User: The target is the actinobacterial-type integration host factor from Corynebacterium: MALPTLTPGQRKAALDAAHATRTARAQIKRNLKAGTLDPAQVLCSRGDKNIGGITVVQFIAALPRYGRARAKNICTELGIDPGKHLRALGDIQAFRLAHRITPTNKEN

The starting nanobody is: QVQLVESGGALVQPGGSLRLSCAASGFTFSDTMVRWYRQAPGKEREWVAGMMSQFGLTSYEDSVKGRFTISRDDARNTVYLQMNSLKPEDTAVYYCNVNLGDDYWGQGTQVTVSS

This is the structural model for those sequences.
Amino acid sequence: MALPTLTPGQRKAALDAAHATRTARAQIKRNLKAGTLDPAQVLCSRGDKNIGGITVVQFIAALPRYGRARAKNICTELGIDPGKHLRALGDIQAFRLAHRITPTNKEN
Amino acid sequence: QVQLVESGGALVQPGGSLRLSCAASGFTFSDTMVRWYRQAPGKEREWVAGMMSQFGLTSYEDSVKGRFTISRDDARNTVYLQMNSLKPEDTAVYYCNVNLGDDYWGQGTQVTVSS
Repeated sequence: MALPTLTPGQRKAALDAAHATRTARAQIKRNLKAGTLDPAQVLCSRGDKNIGGITVVQFIAALPRYGRARAKNICTELGIDPGKHLRALGDIQAFRLAHRITPTNKEN
Repeated sequence: QVQLVESGGALVQPGGSLRLSCAASGFTFSDTMVRWYRQAPGKEREWVAGMMSQFGLTSYEDSVKGRFTISRDDARNTVYLQMNSLKPEDTAVYYCNVNLGDDYWGQGTQVTVSS
């Protein structure tokens, strides 16, 4: 079987779409890191094609003061596969994650 | 038994409004997220709106922002999608969806926007 050969126009369109996706996801991660984008809002929007393709570990590791190791530990704590895409999170998993990573007031 | 039933779809003219309902049984919406999707003929099902009620959050796909509003009535265990300023490209079967370990979908309700 021969794979379909892309025309130059089809190849360019595929490269542009991939670049646009990488750019959109990078911007989301930058805004999470800067603290200007609410991580619960991102989880609320995980049906979006660009957001939904981010993995849980990538999402957590983008937050301020989170690294990949801490992100993996949170996934273990919550019973979530760190390689799972955000769109595939169950509603209860998404809620628990949002609660775990959303800042709370300290009253003690 | 988990069940979702969409209703409220109709034929309307461009610029018109509709309110869709999604009634749930077998679970409550309180600690979950409901999403609306739509599927136009020959196209893949696409996400339209979501609600994460415990955080007071809603979200919308860009082409419907400012025109569509998702809301919830917990007493009736029902979620709504208010659709204003309807356009021909909004023509689709609309589905509500929850994921309680598995995805659950309703049967869908047809919205047709045509002059």

Where does it sit?

Advisor: All structures and binding effects here are computed, not measured. With each chain numbered sequentially, the site spans target Ala40 to Asp48 and Ala88 to Ala98, both part helix and part loop. The nanobody's CDR2 covers target Ala40, Cys44 and Phe95, and its framework Trp47 lies against target Ser45, Gly47 and Asp48. Target Asp91 forms a salt bridge with binder Arg35 and hydrogen bonds with the backbone of binder Met33 and Asn99.

User: What does T32S do in CDR1?

Advisor: It gives a better predicted binder and becomes the parent. Thr32 rests against target Asp91, whereas serine, a methyl group smaller, only grazes it. Binder Met33 also trades target Cys44 for Ala94, so less bulk may let the loop settle differently.

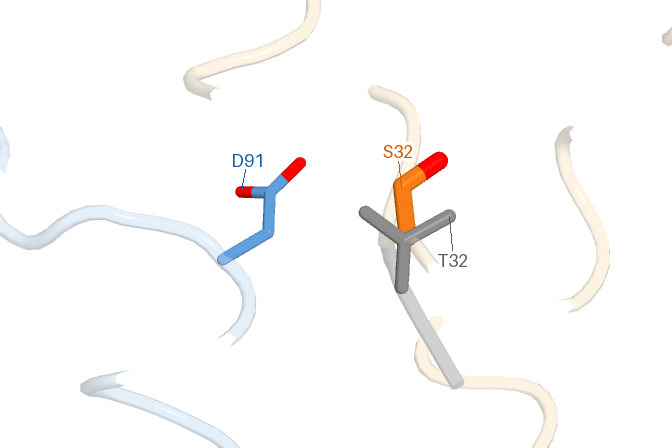
T32S beside target Asp91, with the old side chain gray, the new one orange and target residues blue. Only one of the repeated predictions is pictured each time, with dashes for its possible hydrogen bonds; a bond that most other predictions lack is treated as absent in the text.

User: And M52P with V98E?

Advisor: The calculation strongly disfavors the pair and finds no reliable pose. In the parent, Met52 in CDR2 lies against target Leu43 and Cys44, and Val98 in CDR3 brushes target Asp91. Proline could distort CDR2, and glutamate could repel the aspartate, but their effects cannot be separated.

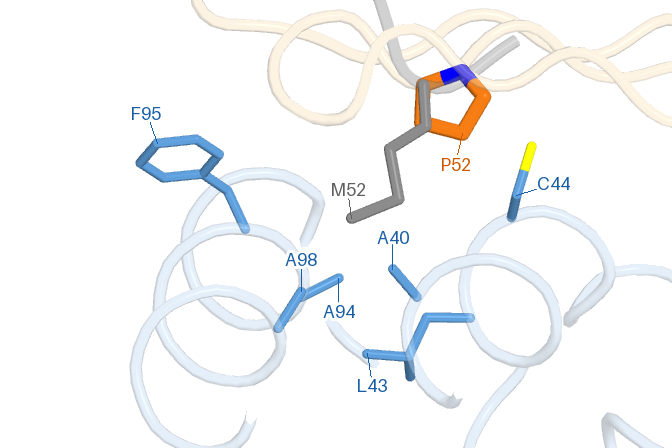
M52P overlaid on the parent's pose, near target Leu43, Cys44 and Phe95.

User: How about S32N with M33W in CDR1?

Advisor: That is a large predicted loss. Asn32 has no consistent target contact. Trp33 keeps methionine's partners, target Asp91, Ala94 and Phe95, and adds Leu43 and Cys44. However, binder Met52 leaves target Leu43, and binder Asn99 loses its backbone-to-backbone hydrogen bond with target Asp91. The large ring may displace its neighbors, though Asn32 could also contribute.

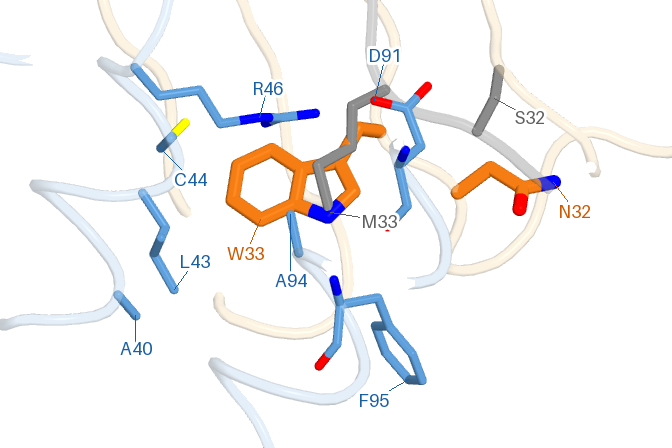
M33W and S32N with target Leu43, Cys44, Asp91 and Phe95.

User: What happens with G50H in CDR2?

Advisor: Predicted binding is much weaker, with no dependable pose. Gly50 just reaches target Cys44, and there may be no room for a ring where the parent has no side chain.

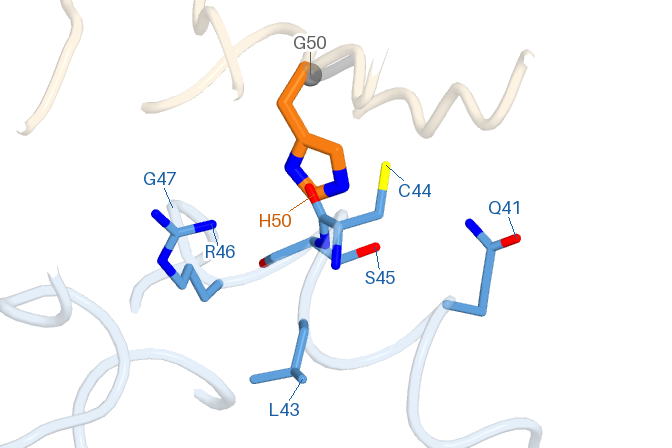
G50H overlaid on the parent's pose, near target Cys44, Ser45 and Arg46.

User: And G50N with T58V, both in CDR2?

Advisor: This variant is a far poorer predicted binder, and its placement is uncertain. Thr58 hydrogen bonds to target Gln41 through its backbone, which valine could in principle also do. Crowding at position 50 would fit both this result and the histidine one, but T58V may share the blame.

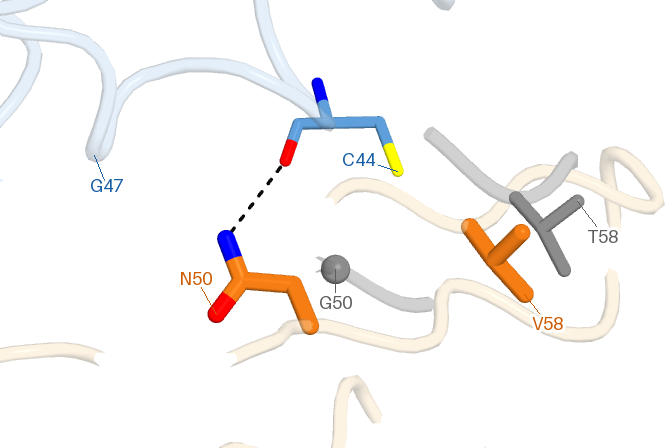
T58V and G50N with target Cys44 and Gly47.

User: What about F55L with G56N in the same loop?

Advisor: The pair is favored by the calculation, and both mutations join the parent. Phe55 touches target Ala40, Phe95, Ala98 and His99, while leucine keeps only Phe95. Position 56 makes no lasting contact either way, and binder Asp31 now meets target Ile92. Broad aromatic coverage seems unnecessary here, although neither mutation can be credited alone.

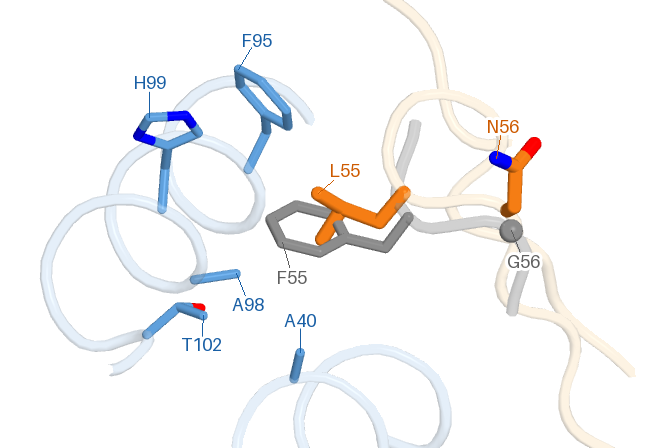
F55L and G56N with target Ala40, Phe95, Ala98 and His99.

User: How does M33K fare?

Advisor: It is predicted to weaken binding sharply. Like methionine, lysine touches target Asp91 and Phe95 and keeps the backbone hydrogen bond to Asp91. Binder Met52 gains target Phe95, while binder Asp31 loses target Ile92. Lysine forms no salt bridge, and its charge may sit poorly near binder Arg35 and target Arg46.

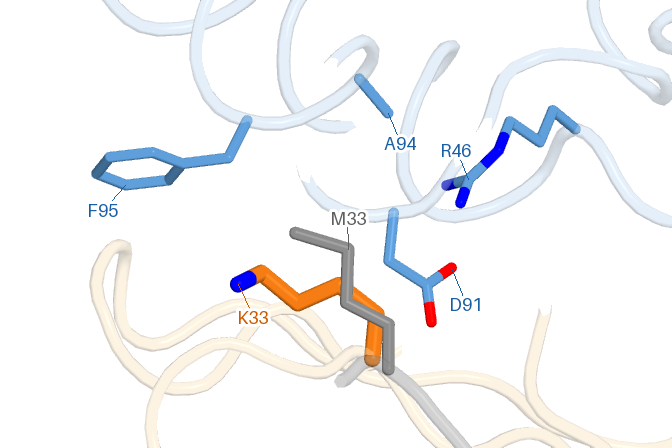
M33K with target Arg46, Asp91 and Phe95.

User: And S32A with L57P?

Advisor: The predicted loss is large, and no trustworthy pose emerges. Leu57 in CDR2 covers target Ala40, Gln41 and Cys44. Proline might disturb that packing and the hydrogen bond of neighboring Thr58, but removing Ser32's hydroxyl could matter too.

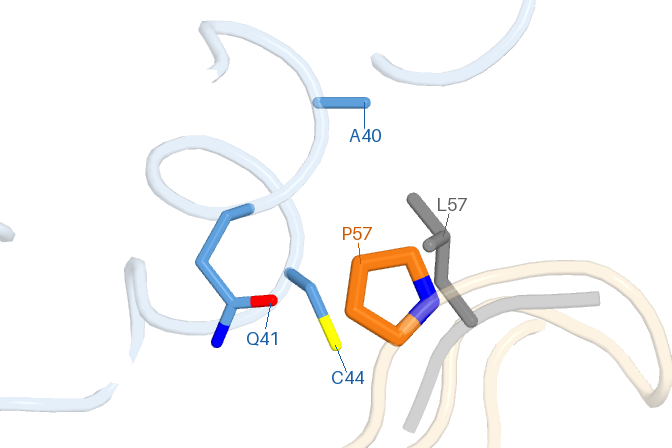
L57P with target Ala40, Gln41 and Cys44.

User: What does N99T do in CDR3?

Advisor: The calculation heavily disfavors it. Threonine preserves asparagine's contact with target Gly90 and its backbone hydrogen bonding to target Asp91. Only the contact between binder Asp31 and target Ile92 disappears, so the contacts explain little.

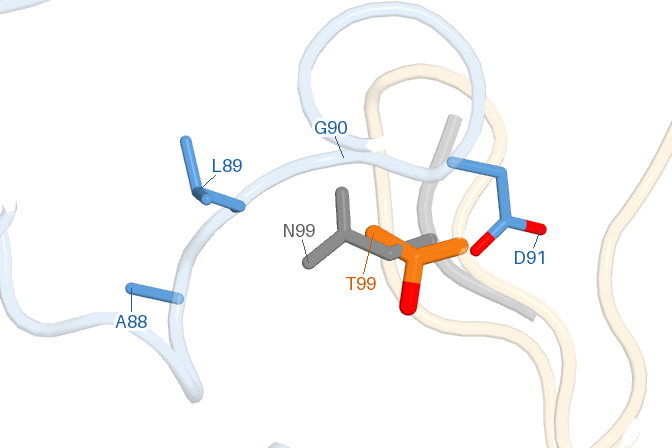
N99T with target Gly90 and Asp91.

User: How about S32T with L57V?

Advisor: Together they make a much poorer predicted binder. Val57 keeps leucine's partners, and Thr32 grazes target Phe95 as well as Asp91. Binder Met52 gains target Phe95, but binder Leu55 loses it, and binder Asp31 leaves target Ile92. Threonine is a suspect, since serine was favored over it earlier.

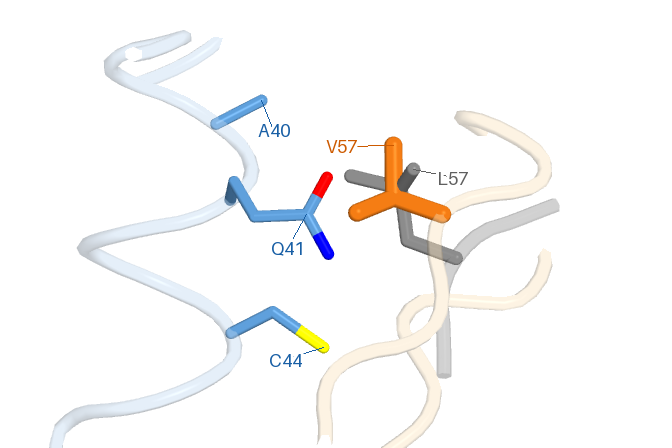
L57V with target Ala40, Gln41 and Cys44.

User: And S59I in CDR2?

Advisor: Predicted binding drops steeply, and the model cannot place the nanobody with confidence. Ser59 nestles against target Cys44 and Ser45 and hydrogen bonds to the Cys44 backbone. Isoleucine has no hydroxyl for that bond and is probably too bulky.

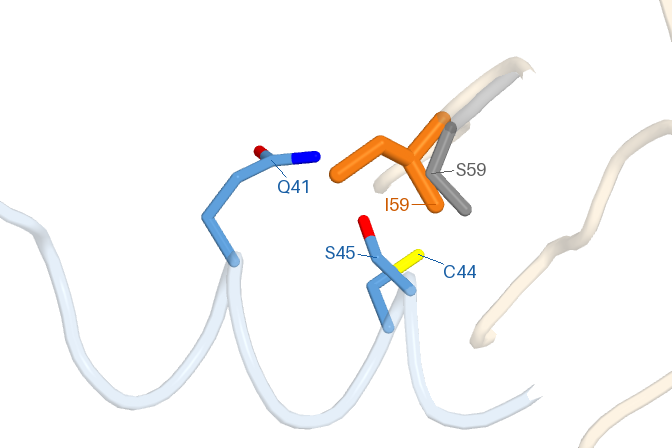
S59I overlaid on the parent's pose, near target Cys44 and Ser45.

User: What about S32I?

Advisor: It brings a large predicted loss. Isoleucine only skims target Asp91, as serine does, but binder Met33 loses its hydrogen bond to Asp91 and trades target Phe95 for Arg46. Binder Asp31 also leaves target Ile92. A branched side chain at position 32 seems to shift the loop.

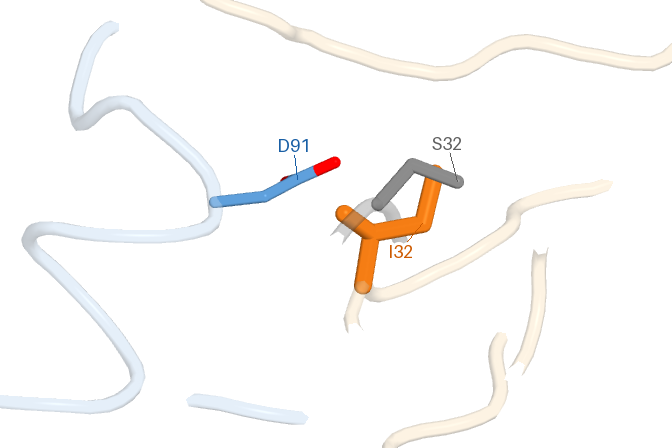
S32I beside target Asp91.

User: And N99M?

Advisor: Predicted binding is far weaker. Methionine keeps the contact with target Gly90 and the backbone bonds to Asp91, and extends to Ala88 and Leu89, while binder Asp31 loses target Ile92. Given the threonine result, asparagine's side chain may help shape CDR3 in a way these contacts do not show.

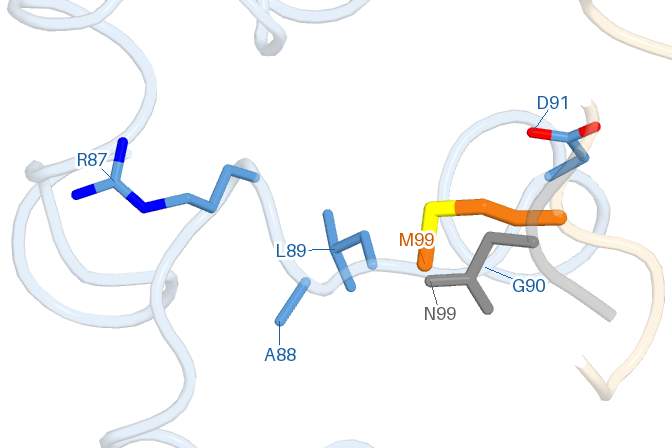
N99M with target Ala88, Leu89, Gly90 and Asp91.

User: What does M33S do?

Advisor: It is predicted to strengthen binding and is carried into the parent. Serine still touches target Asp91 but gives up the backbone hydrogen bond and the contact with target Phe95. Binder Leu57 also leaves target Gln41. Lost contacts do not explain a gain, but a small, neutral side chain may fit more easily beside the aspartate.

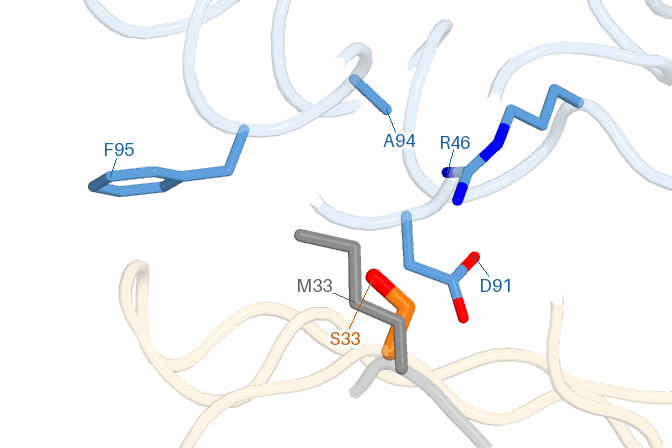
M33S with target Arg46, Asp91 and Phe95.

User: And L57V on its own?

Advisor: Predicted binding is essentially unchanged, so the parent keeps leucine. Valine holds target Ala40 and Cys44 and adds Gln41, and binder Ser59 gains a hydrogen bond to target Ser45. This tolerance points to S32T as the problem in the earlier pair, although that parent still had Met33.

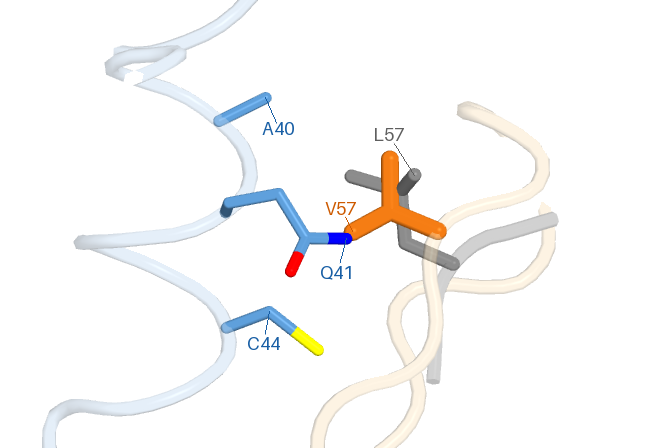
L57V with target Ala40, Gln41 and Cys44.

User: How about S30R in CDR1 with Q54R in CDR2?

Advisor: The pair is disfavored by the calculation. Position 30 has no stable target contact before or after, and Arg54 leans on target Phe95 just as glutamine does. Neither arginine forms a salt bridge. Added positive charge may be unhelpful, but the contacts leave the cause open.

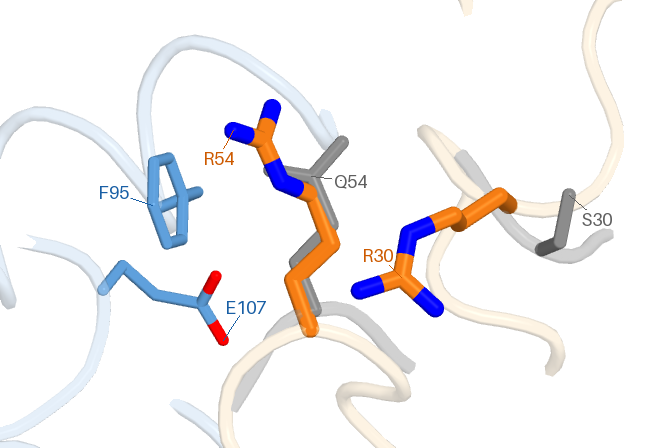
Q54R and S30R with target Phe95 and Glu107.

User: Which design is best overall?

Advisor: The one carrying T32S, M33S, F55L and G56N is a far better predicted binder than the start, with a confidently modelled interface: QVQLVESGGALVQPGGSLRLSCAASGFTFSDSSVRWYRQAPGKEREWVAGMMSQLNLTSYEDSVKGRFTISRDDARNTVYLQMNSLKPEDTAVYYCNVNLGDDYWGQGTQVTVSS

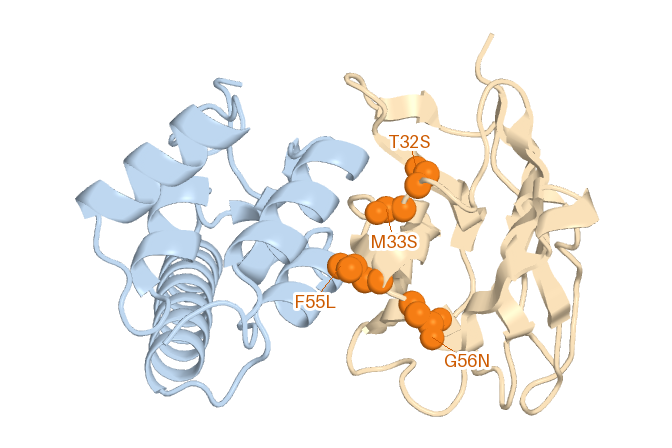
The final complex, with the target pale blue, the binder pale orange and side chains that differ from the start as orange spheres.

User: So what does this target want from a binder?

Advisor: The predictions favor holding target Asp91 with a salt bridge from binder Arg35 and backbone hydrogen bonds from binder Asn99, with small serines nearby at positions 32 and 33. Binder Met52, Gln54 and Leu55 cover target Phe95, and leucine or valine at position 57 suits target Ala40 and Cys44. Along the target's Gln41 to Asp48 stretch, the favored design keeps Trp47 for packing, Thr58 and Ser59 for hydrogen bonds, and glycine at position 50.

The calculation argues against bulk at binder positions 32, 50 and 59, lysine at 33, and threonine or methionine at 99. Tryptophan at 33, prolines in CDR2 and added arginines are also suspect, though each appears only alongside another mutation. Small side chains that fit tend to do better in these predictions than larger ones that touch more of the target.